The target was the recombination protein RecR from Mycoplasmatota.

Target sequence: MFGKDYEELIAIFKTFPSVGKKQAEKFFYFLLNKDVEFLQNLSQRIIKLKQSLQPCERCNFVSPNVVCSICLDTDRSSQIMLVESSSDVTKLENLKFYQGKYFVFDYKKGVPEQHLNTRINQLKKIIKENTELIVAFSFNIEGLVLANFVTNHKMLKDVKISKLATGIPLGAQIEYVDELTLKEAIKNRK

Starting minibinder sequence: HLDAYAQGVDPRRLLALLEEYAHEPGMGVELIRALVREIRQNPRATQRQRDRADEYERLVVRRDQ

Computed backbone of the complex, before any changes:
């Protein structure tokens, strides 16, 4: 209807999480009603933000600095929670009850095993004698497999590892789990 | 040793993922073994399903030789 540029833009929007054709078309009409200066500023804000953030060299959480503020916080406990993405960290930090640190695997389906081995090597560098690892991957099949891979990894065989309690429904991501459920899952970890 | 989530997963879904991983370049032996362990430990898995998991593990080991 509006040509190739329209179809390409709709295709791009459909790559967004939870966005289908109908929602992508709503985004298009919203942006069409904005002037060019708005569109230029939006583009510049996205690019500038992307360029200003980097994975923390210790834990891979997205950070404006080479080492994130969580890793530098000496008041945190000796626990390291293993998560799939930076959004999981943000969720738990906003709830303000977890007092340990994090490690972000930045894992999703189709990632080569080499990537996971690189993450394990990075994780090993921040483990100390009294460190406990808490596995908190997504409550889905991919998260289950990743948890099994980590807990059976030879480089981690002498490290205390526990897993969140698993009463949470299949497919639940930590990001979308309510506070009470997360508290109980951490409290009852094994 | 199995958590409640692992016990509730349909082993057919685990096998489907294993089949997908077994045919993907870059899926290494240790990730495949992790998935095979989950199938073997799944109390809902039949012996036939466990045997199929073992077959995929052998295929990947040979491929990576």
């Amino acid at each position: 209807m509006f040509g190739k540029d329209y179809e390409e833009l709709i295709a791009i929007f459909k790559t967004f999480p939870s966005v289908g054709k109908k929602q992508a078309e709503k985004f298009f009409y919203f942006l069409l009603n904005k002037d060019v200066e708005f569109l230029q500023n939006l583009s510049q804000r996205i690019i500038k933000l992307k360029q200003s953030l980097q994975p923390c060299e210790r834990c891979n959480f997205v950070s404006p600095n080479v080492v994130c503020s969580i890793c530098l916080d000496t008041d945190r406990s000796s626990q390291i929670m293993l998560v799939e993405s930076s959004s999981d960290v943000t969720k738990l930090e906003n709830l303000k009850f977890y007092q340990g640190k994090y490690f972000v695997f930045d894992y999703k389906k189709g990632v080569p095993e080499q990537h996971l081995n690189t993450r394990i090597n990075q994780l090993k560098k921040i483990i100390k004698e009294n460190t406990e690892l808490i596995v908190a991957f997504s409550f889905n099949i991919e998260g289950l497999v990743l948890a099994n891979f980590v807990t059976n990894h030879k480089m981690l065989k002498d490290v205390k590892i526990s897993k969140l309690a698993t009463g949470i429904p299949l497919g639940a991501q930590i990001e979308y789990v309510d506070e009470l459920t997360l508290k109980e899952a951490i409290k009852n970890r094994k | 040793h199995l958590d409640a989530y692992a016990q509730g997963v349909d082993p057919r879904r685990l096998l489907a993922l294993l089949e997908e991983y077994a045919h993907e370049p870059g899926m290494g032996v240790e990730l495949i073994r992790a998935l095979v362990r989950e199938i073997r430990q799944n109390p809902r898995a039949t012996q036939r399903q466990r045997d199929r998991a073992d077959e995929y593990e052998r295929l990947v080991v040979r491929r990576d030789q």

All structures and effects on binding described here were computed, not measured.

The first mutant combined H1S with E30D and scored far above the starting design. At the binder's N-terminus, H1 had made no stable contact, whereas S1 rested against target A165. In helix 3, D30 kept the backbone hydrogen bond to target E113 and the packing against F149, but no longer packed against E113, although the two negative charges lay close together. Binder L2 also settled onto target F139 and L144, binder D3 left target T166 for a salt bridge with K163, and binder Y5 lost its hydrogen bond to the backbone of target N140. The gain could not be assigned to either substitution alone, and both were carried forward in the best design so far, termed the incumbent.

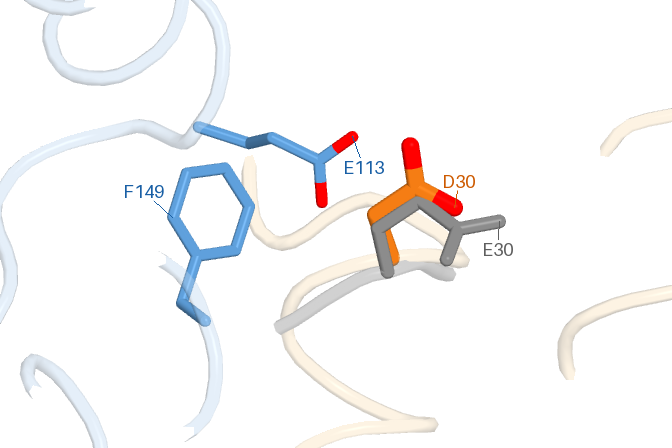
E30D beside target E113 and F149, with the old side chain in gray, the new one in orange and the target's residues in blue. Throughout, dashed lines are the polar contacts of just the one model drawn; the text counts only contacts that most of the models share.

A34N was predicted to be strongly deleterious. In the incumbent, this helix 3 alanine lay against target N148 and F149, while the mutant could not be placed on the target with confidence. A methyl group probably fitted a space too tight for a larger, polar amide. A34 was retained.

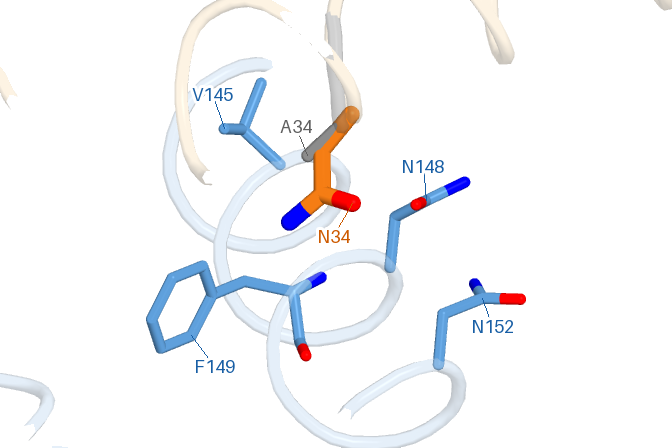
A34N, superimposed on the incumbent's pose, with target V145, N148, F149 and N152.

One turn further along helix 3, E38L gave a predicted gain in affinity. The glutamate had packed against target L144 and N148 and formed a hydrogen bond to the latter. Leucine gave up that bond, kept the packing and also reached target V145, suggesting that this largely nonpolar helical surface was better matched by a hydrocarbon side chain than by a carboxylate. Although binder Y5 ceased to pack against target I141, and binder R37 against target N148, E38L became part of the incumbent.

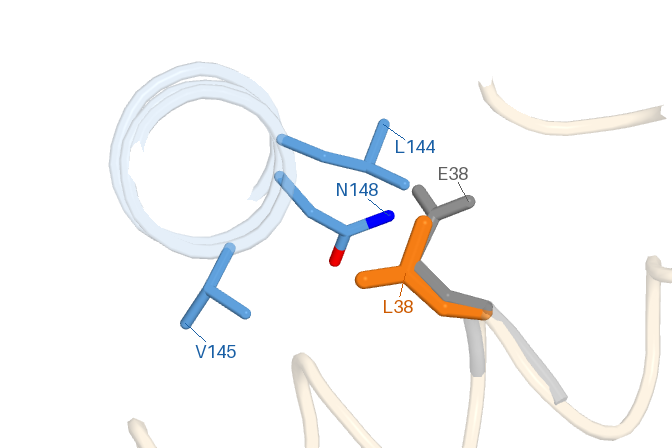
E38L with target L144, V145 and N148.

The D30V mutant scored far below the incumbent. Valine preserved the backbone hydrogen bond to target E113 and the contact with F149, added packing against E113 and removed the pairing of like charges, so the contacts did not explain the loss. One possibility is that aspartate, which is well suited to the first turn of a helix, supported the start of helix 3 better than a β-branched residue could. D30 stayed.

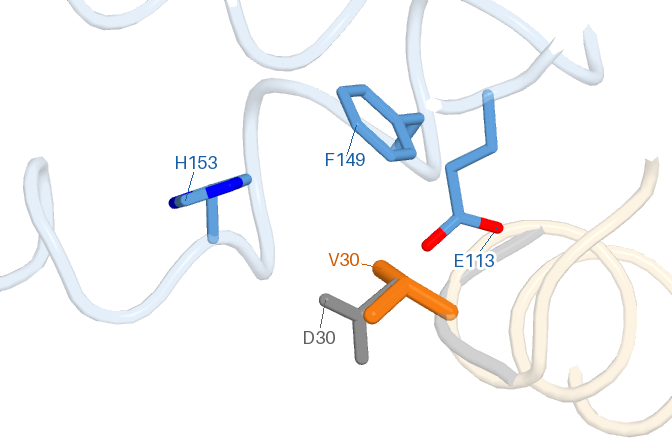
D30V with target E113, F149 and H153.

Together, V9H and L31N were predicted to diminish binding sharply. Binder V9, in the loop after helix 1, had contacted target I141. Binder L31, in helix 3, had nestled among target E113, L116 and F149 while bonding to E113 through its backbone. No reliable complex emerged for the mutant, which was discarded. Putting polar groups at hydrophobic contacts was a plausible cause, but the share of each substitution was unresolved.

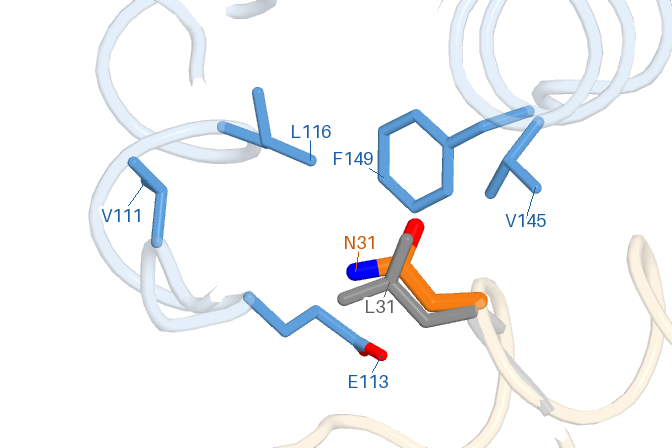
L31N, overlaid on the incumbent's pose, with target V111, E113, L116, V145 and F149.

In helix 2, Y21L produced a large predicted loss and was not kept. The tyrosine had only grazed target Y107, K109 and G110, yet with leucine the binding mode became uncertain. Such light contacts did not account for the size of the effect. The aromatic ring may have helped to hold the binder's own helices in place, or offered a reach toward this target loop that leucine lacked.

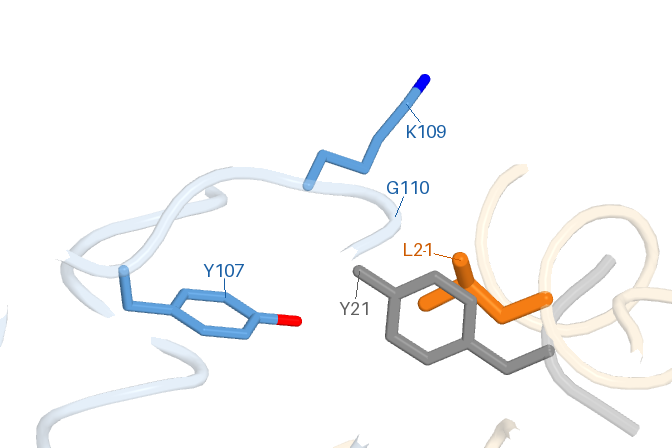
Y21L with target Y107, K109 and G110.

R13L, in the same helix, was expected to reduce affinity considerably. Both arginine and leucine packed against target I141, and binder Y21 gained a hydrogen bond to target Y107, leaving no evident cause at the interface. Arginine may have suited a partly exposed site, since its aliphatic stem can cover a nonpolar neighbour while its charged tip remains in water. The incumbent kept R13.

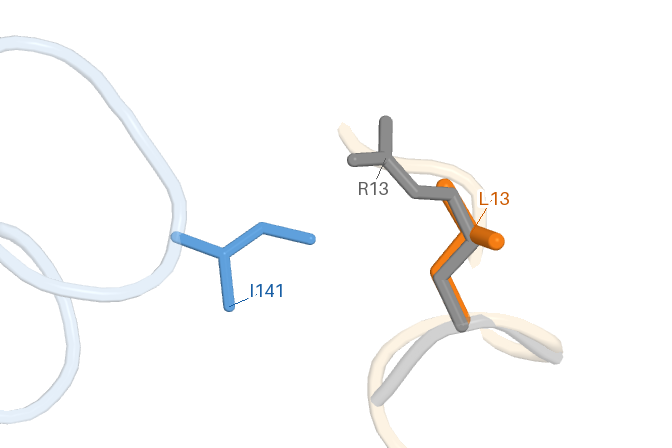
R13L with target I141.

The helix 3 substitution L35G was predicted to be roughly neutral. Leucine had lain against target V145, which glycine scarcely reached. Elsewhere, binder L2 gained packing against target K163, binder L17 against target I141, and binder Y21 bonded to target Y107, while binder Y5 lost its hydrogen bond to the backbone of target I141. These adjustments may have offset the missing side chain, or leucine may have contributed little to begin with. Glycine was not adopted.

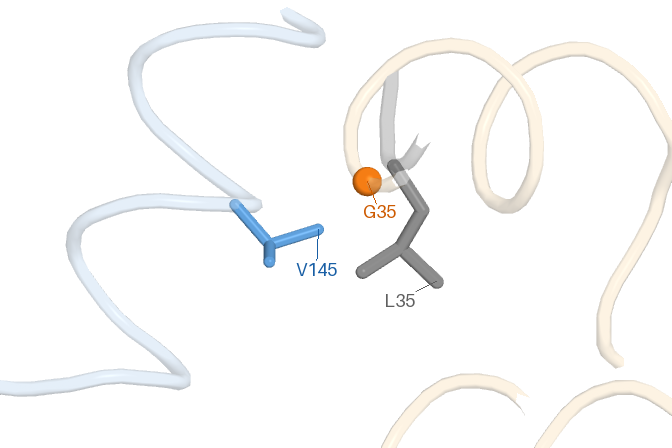
L35G with target V145.

At the same position, L35I was predicted to boost binding. Isoleucine packed against target V145 as leucine had, and the new contact arose elsewhere, in a hydrogen bond from binder Y21 to the backbone of target G110. Because glycine had matched leucine, bulk alone was an unlikely explanation. The branching of isoleucine perhaps seated the binder in a way that favored the Y21 bond. L35I joined H1S, E30D and E38L in the incumbent.

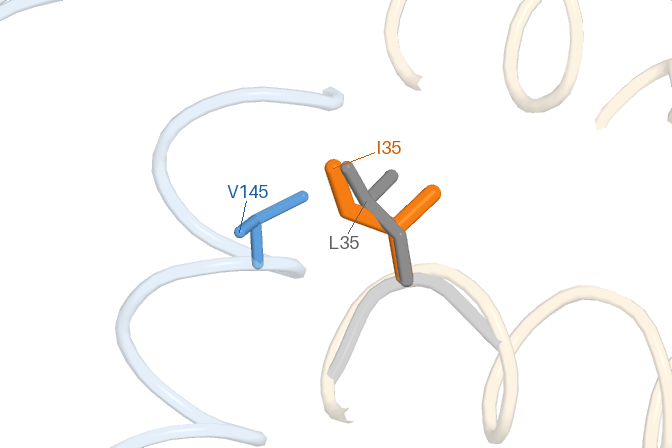
L35I with target V145.

The L17D mutant showed a large predicted loss of affinity. This helix 2 leucine had made only glancing contact with target K109, I141 and V145. Aspartate formed a salt bridge with K109, while binder Y21 switched its hydrogen bond from the backbone of target G110 to Y107. The cost of placing a charge beside nonpolar target residues, and possibly of disturbing the binder's core, appeared to outweigh the new ion pair. L17 was retained.

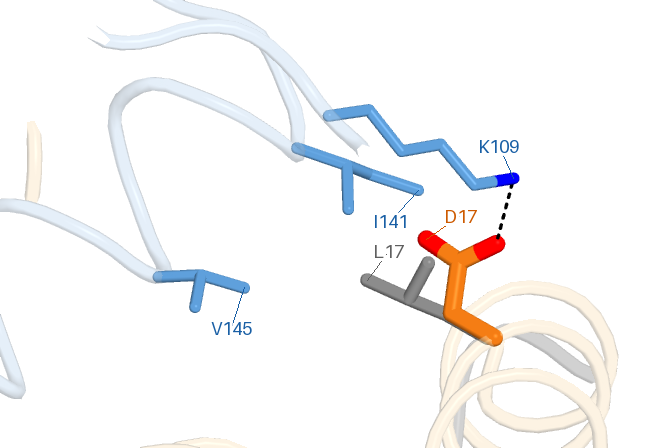
L17D with target K109, I141 and V145.

Pairing L2A with D3E in helix 1 left predicted affinity essentially unchanged. Binder L2 had packed against target F139 and L144, whereas alanine merely brushed these residues, K163 and L164. The salt bridge from binder D3 to target K163 also disappeared, as E3 found no lasting partner. These N-terminal contacts therefore seemed dispensable, although opposing effects of the two substitutions could not be excluded. The incumbent was unchanged.

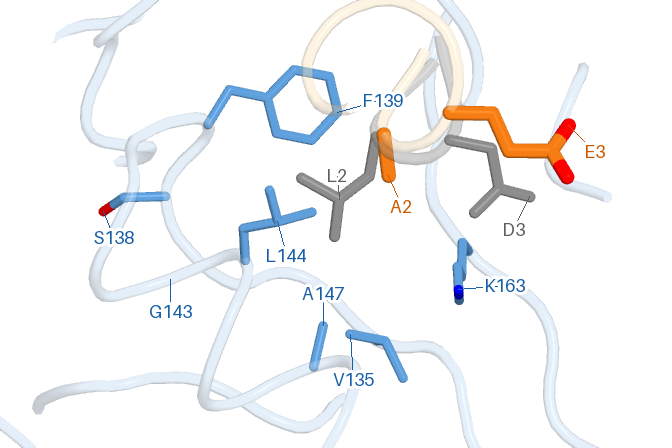
L2A and D3E with target V135, S138, F139, G143, L144, A147 and K163.

The mutant carrying M27Q and R37Y scored far below the incumbent. In the loop before helix 3, binder M27 had lain against target G110 and V111, while glutamine only skirted V111, P112 and E113. In helix 3, binder R37 had bonded to target N148 and packed against N152, but tyrosine kept just a faint contact with N148. The packing of binder L2 and the salt bridge of D3 were also lost, though binder E20 gained packing against target K109. Loosening at either substituted site could have caused the decline, and neither change was kept.

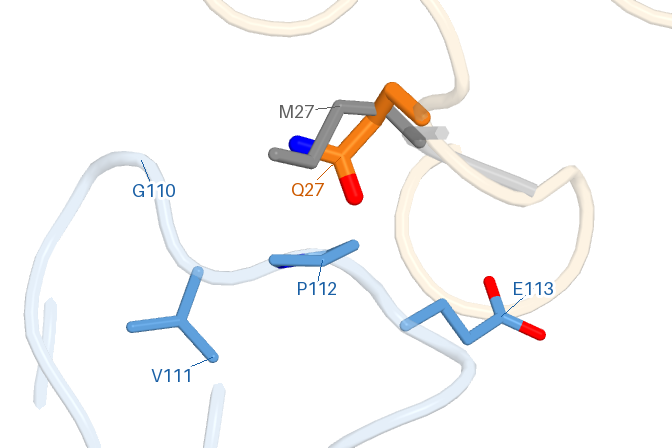
M27Q with target G110, V111, P112 and E113.

On its own, L2A scored about level with the incumbent. Alanine gave up the packing against target F139 and L144 for marginal contact with K163 and L164, and binder Y5 lost its hydrogen bond to the backbone of target I141. This supported the inference that a large side chain at binder position 2 added little and, taken with the L2A and D3E pair, suggested the same of the D3 salt bridge. L2 remained in place.

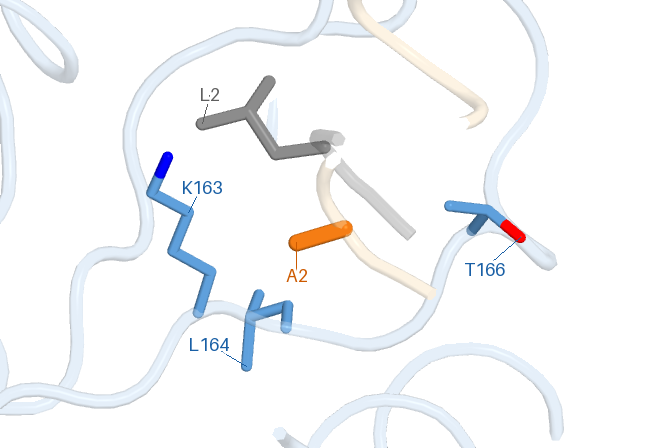
L2A, with the incumbent superimposed on the mutant's pose, beside target K163, L164 and T166.

R13N combined with D30L was predicted to be highly deleterious. In the incumbent, R13 had covered target I141, and D30 had contacted target F149 and bonded through its backbone to E113. The mutant had no dependable placement from which to read new contacts, and it was set aside. The result agreed with the losses for R13L and D30V but did not show which position mattered more.

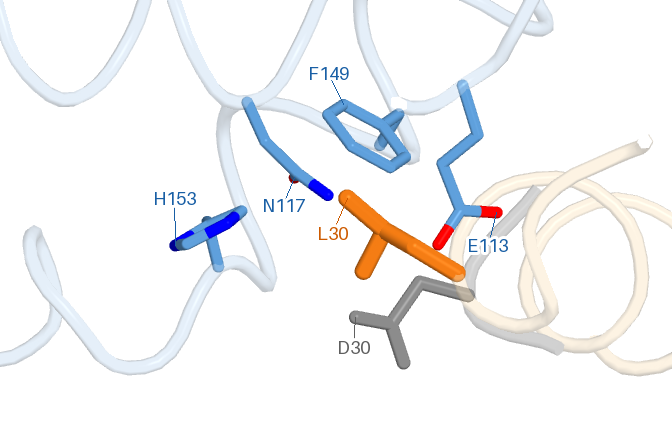
D30L, overlaid on the incumbent's pose, with target E113, N117, F149 and H153.

A34Y was expected to reduce affinity greatly. Where alanine had fitted against target N148 and F149, tyrosine yielded no trustworthy model of the complex, and it was not adopted. Since both a modest amide and a large aromatic ring had fared poorly here, limited room was the simplest interpretation.

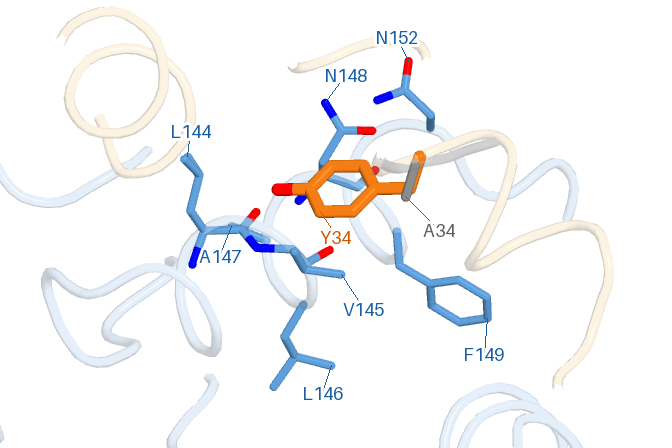
A34Y, superimposed on the incumbent's pose, with the target helix around V145, N148, F149 and N152.

The highest-ranked design was thus the incumbent carrying H1S, E30D, L35I and E38L. It scored far above the starting design, and its interface was predicted with confidence.

Final minibinder sequence: SLDAYAQGVDPRRLLALLEEYAHEPGMGVDLIRAIVRLIRQNPRATQRQRDRADEYERLVVRRDQ

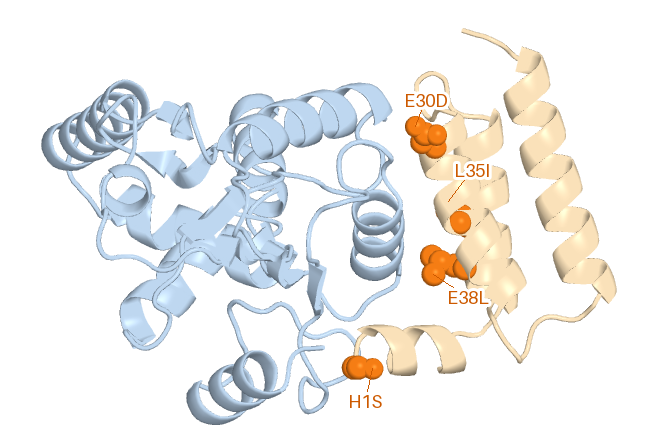
The whole final complex, with the target in pale blue, the binder in pale orange and the side chains that differ from the start as orange spheres.

Overall, the predictions favored a binder that covered the nonpolar surface formed by target I141, L144, V145 and F149 while holding target E113 through backbone hydrogen bonds from binder G26, G28, D30 and L31. Along binder helix 3, the preferred side chains were aspartate at position 30 despite the nearby like charge, a small alanine at 34, isoleucine at 35 and leucine rather than glutamate at 38. In helix 2, they were arginine at 13 against target I141, a nonpolar residue at 17 and tyrosine at 21 reaching the backbone of target G110. Support for binder S1, V9, M27, L31 and R37 came only from paired substitutions. Binder Y5, set among target F139, N140, L144 and L170, and binder E20, paired with target K109, belonged to the modelled interface but were never varied, while positions 2 and 3 tolerated the changes tried. The predictions argued against enlarging binder position 34, placing an acid at 17, putting valine at 30, or exchanging R13 or Y21 for leucine, even where such a change added a contact with the target.